Fitting an antibody to a glycine-rich site on a DUF6966 protein

A glycine-rich surface gives an antibody few side chains to grip, leaving it to pack against bare backbone and satisfy exposed peptide groups. This site on a DUF6966 domain-containing protein from Pseudomonadota poses just that problem. All the structures and binding effects described here are computed, and none has been measured.

The target sequence is MNLKDIDLTLKRMIELLRGVGGGRVVGWAAALEGVREDFHSDPKYASSKLVSMYGGMGSLSDLVLYSGGQALVVENNEFDMLRSRLYKLVKS

The starting antibody Fv is VH: QVQLVQSGAEVKKPGASVKVSCKASGYTITDSPTNWVRQAPGQGLEWIGVIDPMIGIVWLDQKFKDRVTITVDKSTSTAYMELSSLRSEDTAVYYCARDPSYPEDFDYWGQGTLVTVSS VL: EIVLTQSPATLSLSPGERATLSCRASESINSSLGNGLNWFQQKPGQPPKLLIHATSNLASGVPSRFSGSGSGTDFTLTISSLEPEDFAVYFCQQTGRFPFTFGGGTKVEIK

Here is the predicted structure of the unmutated complex.
């Protein structure tokens, strides 16, 4: 498990969420920041917690970034790539 | 047509609790987070917290953490904010507001609920 | 916590004049998307009304004389030509990080 790559991927995802703003995406940003902190103290716990965020309705997998009622194409493409990369990094 | 209708004005004594309701219509309440904001007489706006029922988060400003409970009843499409251990400085108009960042149509605030705390 | 400082506290202007309202953040708001910085208008006895979201996007039904700009820590609301109904208090708000915070307001009043 490459902790440096996981941290950098989380950091970029958080930056995108905070750039969009609002309660839902900022709530996800706060949750992911907590996971970043957990990786410093208990990587096994942090990995399990993060994987659980990908499942179910309204999960991290379902998140789409909007501004002004329109999907943010470039931002969503990057977020999709980061989301997929993060899952692979954690499962490796 | 999106609308947020709040409960009526309340007069409370110090140490009591108040529970303000915010009934949503024209949208599914779980589709957008609901914020609570207050405004003391002659003062600016102060964010209290937010609930997003879809992802199961409640975030509160730290100054309210021990005194505020925010909930949603999905069956009645109603959000609630309860403030306990009331003090005179809690006298304010309390607003619910739908999250302005997503989706668009962010100009939806409740009409406000005046809570007066007096001995 | 991100503190938003609005200036001036009061603008005394006449109808037809240009109003420029400033909002300065204590730390950078992610401005690459424009999101996280909103502007509201409030009249006595009314809830705030959203004017601008994501730094520069007009809310539905808001006249084009309102515009927003800025990035990083410095943001501006401009009213190109004041109408009688524009004399009100204006608040900026950030929604990029919890806790969400508002500026102290700028009162635009008739000279």
């Amino acid at each position: 498990m490459n902790l440096k790559d996981i941290d950098l991927t989380l950091k970029r995802m958080i930056e995108l969420l905070r750039g969009v703003g609002g309660g839902r995406v900022v709530g996800w940003a706060a949750a992911l920041e907590g996971v970043r902190e957990d990786f410093h103290s208990d990587p096994k716990y942090a990995s399990s917690k993060l994987v659980s965020m990908y499942g179910g309705m309204g999960s991290l997998s379902d998140l789409v970034l909007y501004s002004g009622g329109q999907a943010l194409v470039v931002e969503n493409n990057e977020f999709d790539m980061l989301r997929s990369r993060l899952y692979k990094l954690v499962k490796s | 047509q999106v609308q947020l209708v709040q409960s009526g004005a309340e007069v409370k004594k110090p140490g009591a609790s108040v529970k303000v309701s915010c009934k949503a219509s024209g949208y599914t309440i779980t589709d957008s987070p609901t914020n609570w904001v207050r405004q003391a007489p002659g003062q600016g706006l102060e964010w209290i917290g937010v609930i997003d029922p879809m992802i199961g988060i409640v975030w509160l400003d730290q100054k309210f953490k021990d005194r505020v409970t925010i909930t949603v009843d999905k069956s009645t499409s109603t959000a609630y904010m309860e403030l306990s251990s009331l003090r005179s400085e809690d006298t304010a108009v309390y607003y619910c507001a739908r999250d302005p960042s997503y989706p668009e149509d962010f100009d939806y605030w409740g009409q406000g609920t005046l809570v007066t705390v007096s001995s | 916590e991100i503190v938003l400082t609005q200036s001036p506290a009061t603008l005394s202007l006449s109808p037809g004049e240009r109003a420029t309202l400033s909002c300065r953040a204590s730390e950078s708001i992610n401005s690459s998307l424009g999101n996280g910085l909103n502007w509201f208008q409030q009249k006595p006895g009314q809830p705030p009304k959203l004017l601008i979201h994501a730094t520069s996007n007009l809310a539905s039904g808001v006249p084009s004389r309102f515009s927003g700009s800025g990035s990083g820590t410095d943001f501006t609301l401009t009213i190109s030509s004041l109408e009688p109904e524009d004399f009100a208090v204006y608040f900026c708000q950030q929604t990029g990080r919890f806790p969400f915070t508002f500026g102290g307001g700028t009162k635009v009043e008739i000279k």

Binder residues carry HC or LC for the heavy or light chain, and unprefixed residues are the target's. Numbering is sequential along each chain. Each design is made from, and compared with, the best so far, called the reference.

The first design combines HC S101D and LC G34Y. The serine grazes G21, G22, G23 and Y66, and the glycine has no steady contact. The model says the pair greatly weakens the interface. No reliable pose emerges, so crowding by the larger side chains is only a guess.

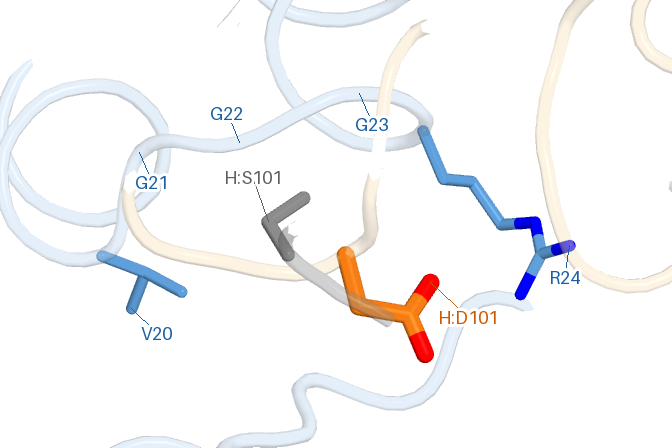
HC S101D beside target V20 to R24, with the old side chain gray, the new one orange and target residues blue. The close-ups each come from a single predicted structure, whose polar contacts are dashed; only those that persist from model to model count as bonds in the text.

Next come LC R97P and LC F100H. The arginine lies against the like-charged R18, and the phenylalanine covers G22, G23 and V26. The binder ends up with far worse predicted binding and cannot be placed confidently. Any relief of repulsion may be outweighed by a constrained loop or a more polar ring.

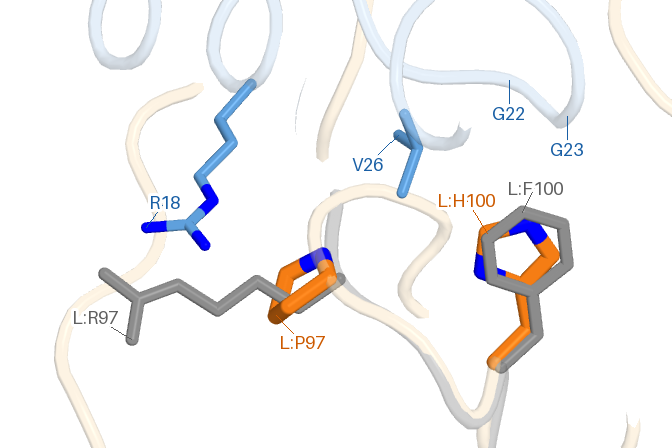
LC R97P and LC F100H laid onto the reference pose, with R18, G22, G23 and V26.

HC P33V and HC Y102N replace residues resting on R24 and Y66, respectively. Predicted binding hardly changes, and the reference stays. Valine touches G23 and R24, while asparagine keeps Y66 and hydrogen-bonds to the G69 backbone, perhaps making up for the lost ring.

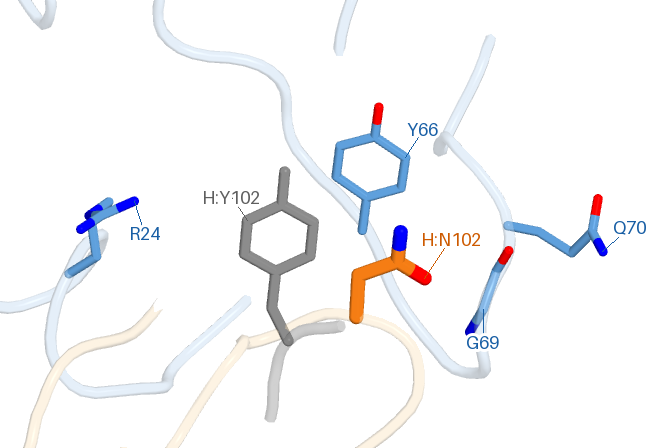
HC Y102N with Y66, G69 and Q70.

HC D52E lengthens the salt-bridge partner of R24, while HC S101L enlarges the serine beside the target's glycines. The computed interface is far worse than the reference's. Without a dependable pose, I cannot distinguish a misplaced charge from excess bulk.

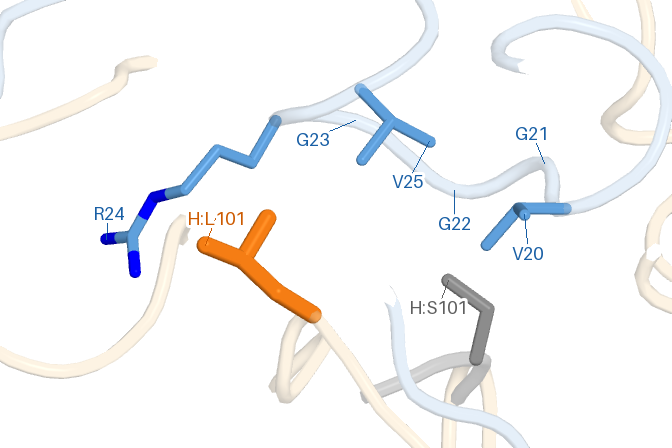
HC S101L laid onto the reference pose, with V20 to V25.

HC I55D and HC Y102V change the residues lying against W28 and Y66. Relative to the reference, the modelled association is much weaker, with no settled pose. Burying a carboxylate against tryptophan could be costly, although the valine may contribute.

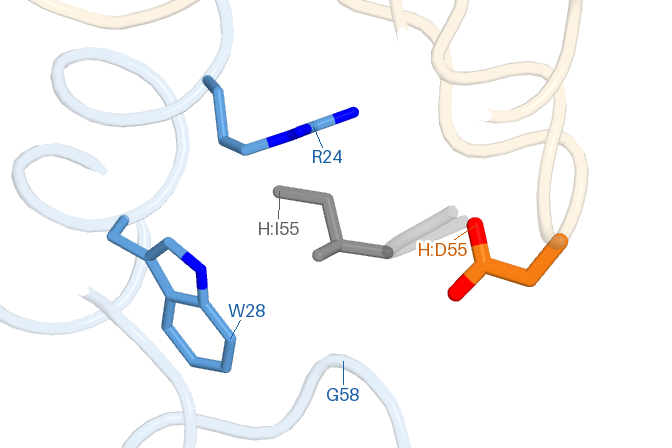
HC I55D laid onto the reference pose, with R24, W28 and G58.

HC I57Q replaces an isoleucine that skims G27, and LC L33Y a leucine touching G19 and E75. The model finds a much stronger interface, and this design becomes the reference. Glutamine reaches A31. Tyrosine fits against S67, L72 and E75, hydrogen-bonding to E75 and, through its backbone, to S67. Elsewhere, HC S101 and LC N35 gain bonds to the R24 and Y66 backbones, while HC T30 and HC D99 lose theirs to R24 and G23. A ring that both packs and bonds plausibly helps, but neither substitution is tested alone.

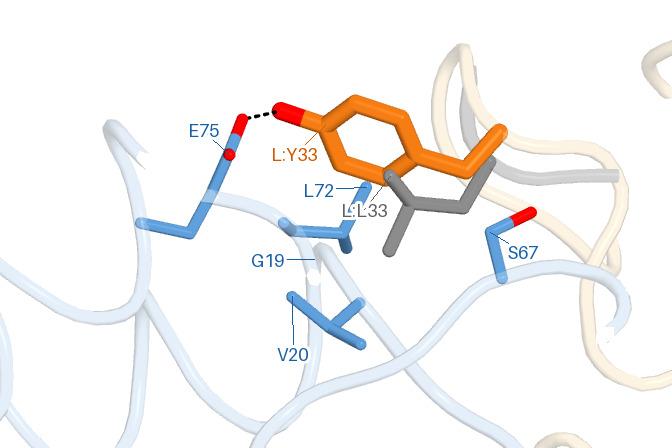
LC L33Y with S67, L72 and E75, the old binder laid onto the new pose.

HC P33L and HC I55L alter the proline on R24 and the isoleucine on G27 and W28. Here predicted binding comes out far worse. HC L33 touches G23 and R24, HC L55 trades G27 for A31, and LC T95 loses its backbone bonds to G22 and G23. Shape seems to matter even among hydrophobic residues.

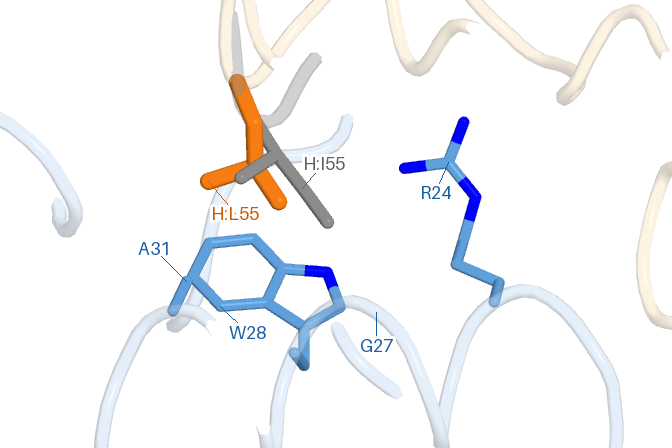
HC I55L with G27, W28 and A31.

HC S101T adds a methyl to the serine now bonded to the R24 backbone, and HC D105Y replaces an aspartate at the fringe of G22 and G23. Together they sharply reduce predicted binding and leave the pose uncertain. There may be little spare room beside this stretch of backbone.

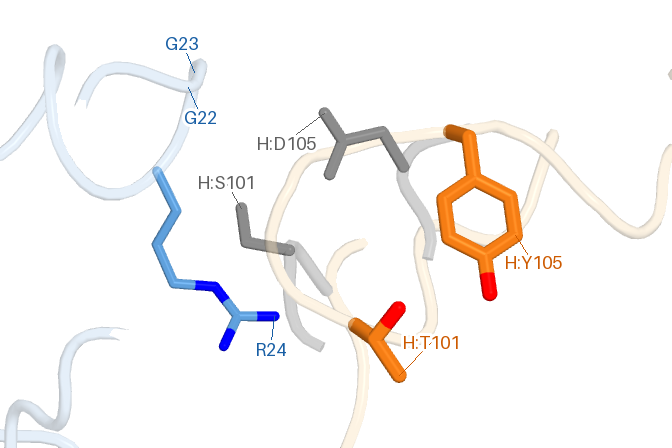
HC S101T and HC D105Y with G22, G23 and R24.

HC Q57F replaces the glutamine on A31, while LC Y33F removes the hydroxyl from the tyrosine bonded to E75. The computed interface is worse than the reference's. The pose shifts, HC F57 meets G27, and LC F33 lies against L16, G19 and E75 without the tyrosine's hydrogen bonds. LC N35 also loses its bonds to V20 and Y66. The hydroxyl may hold the loop in register, though the heavy-chain change clouds that inference.

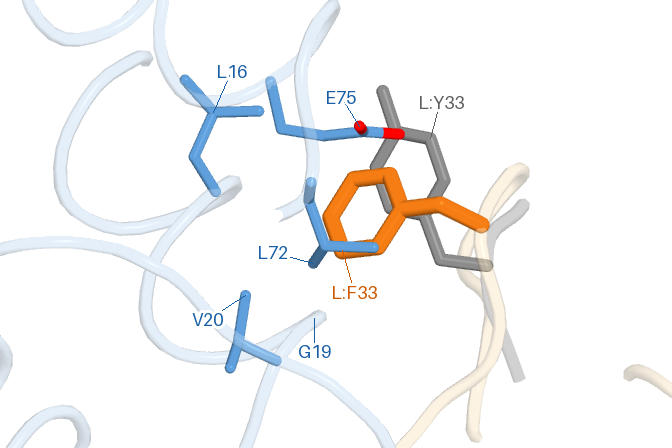
LC Y33F with L16, G19 and E75, the old binder laid onto the new pose.

HC D52T removes the charge paired with R24, and LC N35Y replaces an asparagine bonded to S67 and the V20 and Y66 backbones. The predicted association is far weaker than the reference's, and no trustworthy pose results. Losing either set of polar interactions could account for it.

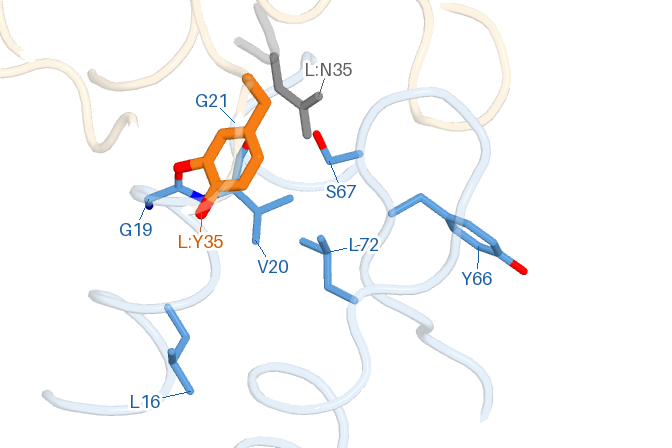
LC N35Y with V20, Y66 and S67.

HC D105E extends the aspartate near G22 and G23, and LC T95A trims a threonine whose backbone bonds to both. According to the model, the interface weakens greatly. Glutamate bonds to the G22 backbone, but alanine keeps only the G22 bond, and the shifted pose loses the bonds from HC S101 to R24 and LC Y33 to S67. The new contact apparently cannot repay the wider disturbance.

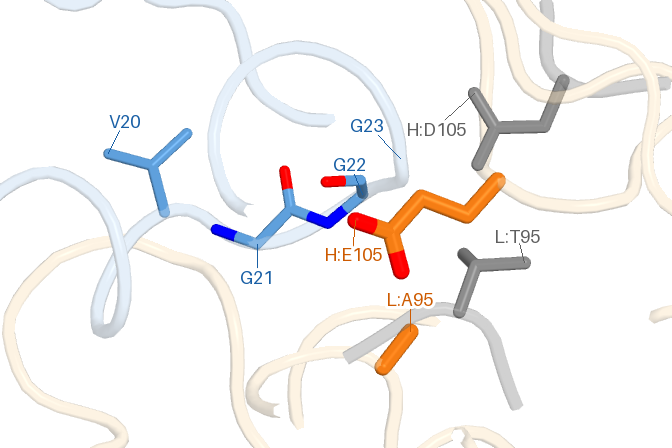
LC T95A and HC D105E with V20 to G23.

LC T95L changes that same threonine, alongside LC R97F at an arginine now just brushing V26. This binder is expected to bind far worse. Phenylalanine meets R18 and the LC G96 backbone bonds to it, but leucine, like alanine, lacks the G23 bond. Threonine may help shape this loop, although the contacts hardly explain so large a drop.

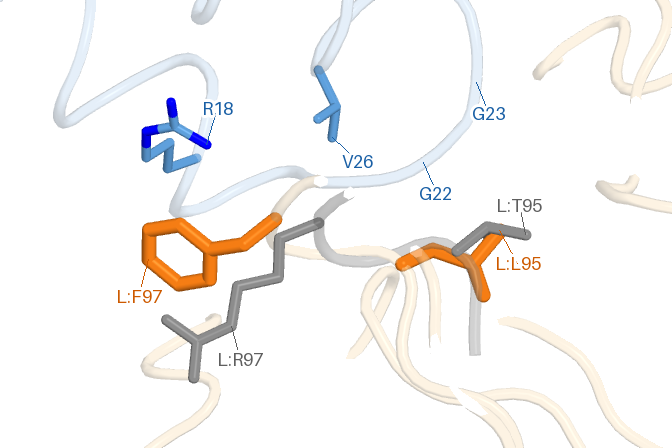
LC T95L and LC R97F with R18, G22, G23 and V26.

HC D52G and LC F100S remove the carboxylate facing R24 and the ring covering G23 and V26. Predicted binding falls steeply, with no convincing placement. The lost salt bridge, the lost packing or both could be responsible.

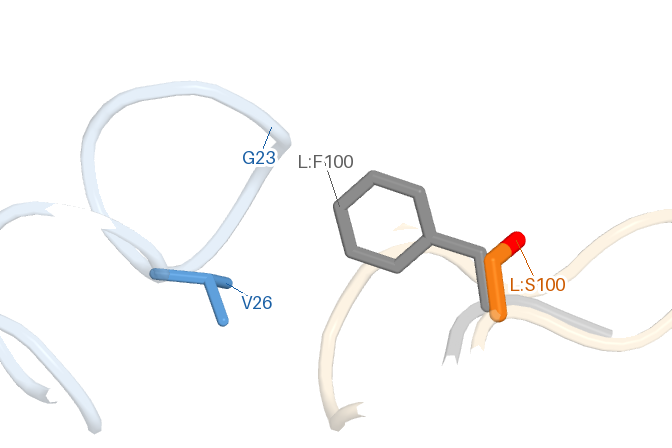
LC F100S laid onto the reference pose, with G23 and V26.

HC T30R and HC D99R put arginines at two positions in glancing contact with R24. The computed interface is about equal to that of the reference, which is retained. The pose is different, however: HC R30 pairs with D5 near the like-charged K4, and HC R99 grazes N77 and E78. Repulsion from R24 may drive the move, so the tie says little for arginine in the original pose.

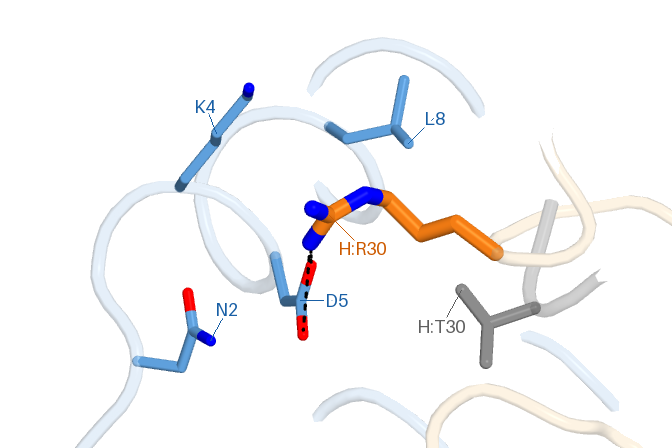
HC T30R with K4 and D5, the old binder laid onto the new pose.

LC S31T modifies a serine at the edge of G19 and V20, and LC F98Y a ring lying across V26, G27 and A30. The modelled association strengthens, making this the new reference. Threonine packs against V20, tyrosine keeps the ring's contacts while bonding to the G27 backbone, and HC M54 gains M57. Both small additions seem to extend an existing fit, and their shares cannot be separated.

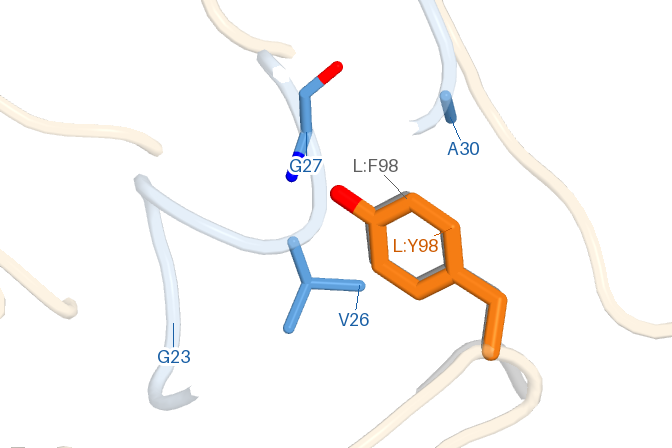
LC F98Y with V26, G27 and A30.

HC S101D and LC G34Y now return on this background, where the serine bonds to the R24 backbone and the glycine still has no stable partner. The model gives a much weaker interface. Aspartate forms a salt bridge with R24 and tyrosine meets G21 and G22, but the serine's bond goes, as does the contact of LC T31 with V20. The added contacts seem to displace better ones.

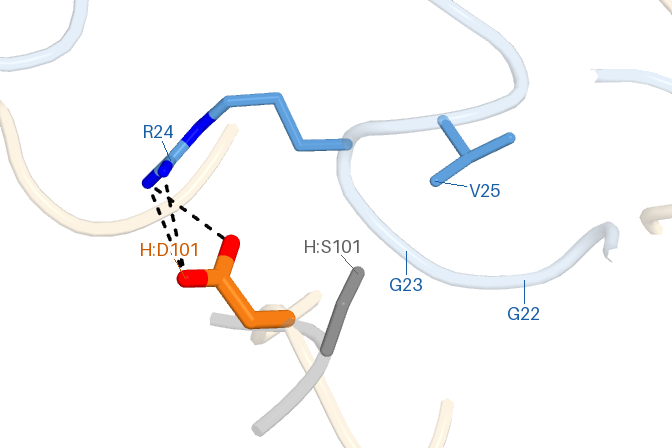
HC S101D with G22 to V25.

HC S101D is then paired with HC Y102D, which replaces the ring on Y66 and G69. The binder ends up with worse predicted binding. HC D101 again swaps a backbone bond for a salt bridge with R24, and HC D102 keeps only Y66. Farther away, HC Q57 leaves A31 and LC Y98 loses its G27 bond, suggesting that the pair disturbs the wider fit.

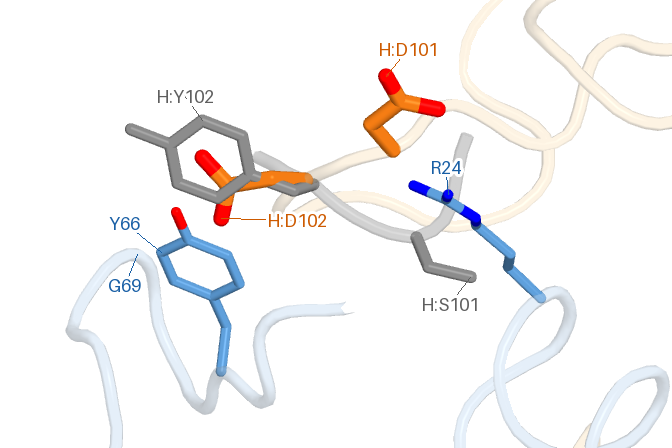
HC S101D and HC Y102D with R24, Y66 and G69, the old binder laid onto the new pose.

The best design overall carries HC I57Q, LC S31T, LC L33Y and LC F98Y. It is predicted to bind far better than the start, with moderate confidence in the modelled interface.

Its sequence is VH: QVQLVQSGAEVKKPGASVKVSCKASGYTITDSPTNWVRQAPGQGLEWIGVIDPMIGQVWLDQKFKDRVTITVDKSTSTAYMELSSLRSEDTAVYYCARDPSYPEDFDYWGQGTLVTVSS VL: EIVLTQSPATLSLSPGERATLSCRASESINTSYGNGLNWFQQKPGQPPKLLIHATSNLASGVPSRFSGSGSGTDFTLTISSLEPEDFAVYFCQQTGRYPFTFGGGTKVEIK

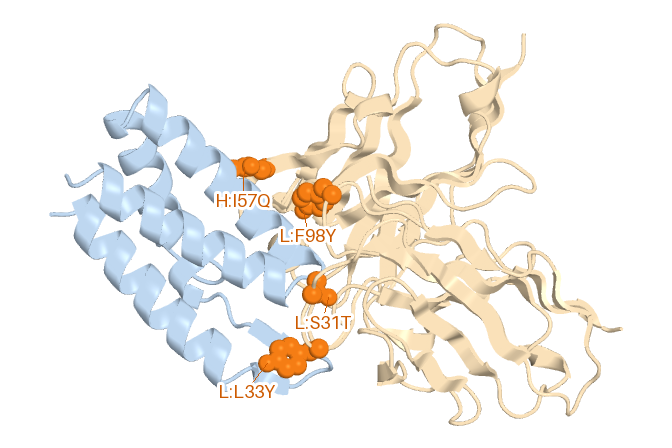
The final complex, with the target pale blue, the binder pale orange and side chains that differ from the start as orange spheres.

The predictions favor a binder that lies close to this target's backbone and hydrogen-bonds to it. On the light chain, that means tyrosines that both pack and bond, LC Y33 at S67, L72 and E75 and LC Y98 at G27. They are supported by the ring of LC F100 over G23 and V26, the small amide of LC N35 at V20, Y66 and S67, and the compact LC T31 and LC T95 at V20 and G22. On the heavy chain, they favor a short acid, HC D52, for the charge of R24 and a small hydroxyl, HC S101, for its backbone, with hydrophobic HC I55 on W28 and HC Q57 reaching A31.

Since substitutions always come in pairs, the cautions about single positions are inferences. The predictions argue against adding bulk at HC S101, HC D105 or LC G34, replacing HC D52, HC I55 or LC T95, and giving up the phenyl ring of LC F100. Even a new salt bridge appears to be a poor trade when it costs hydrogen bonds to the target's backbone.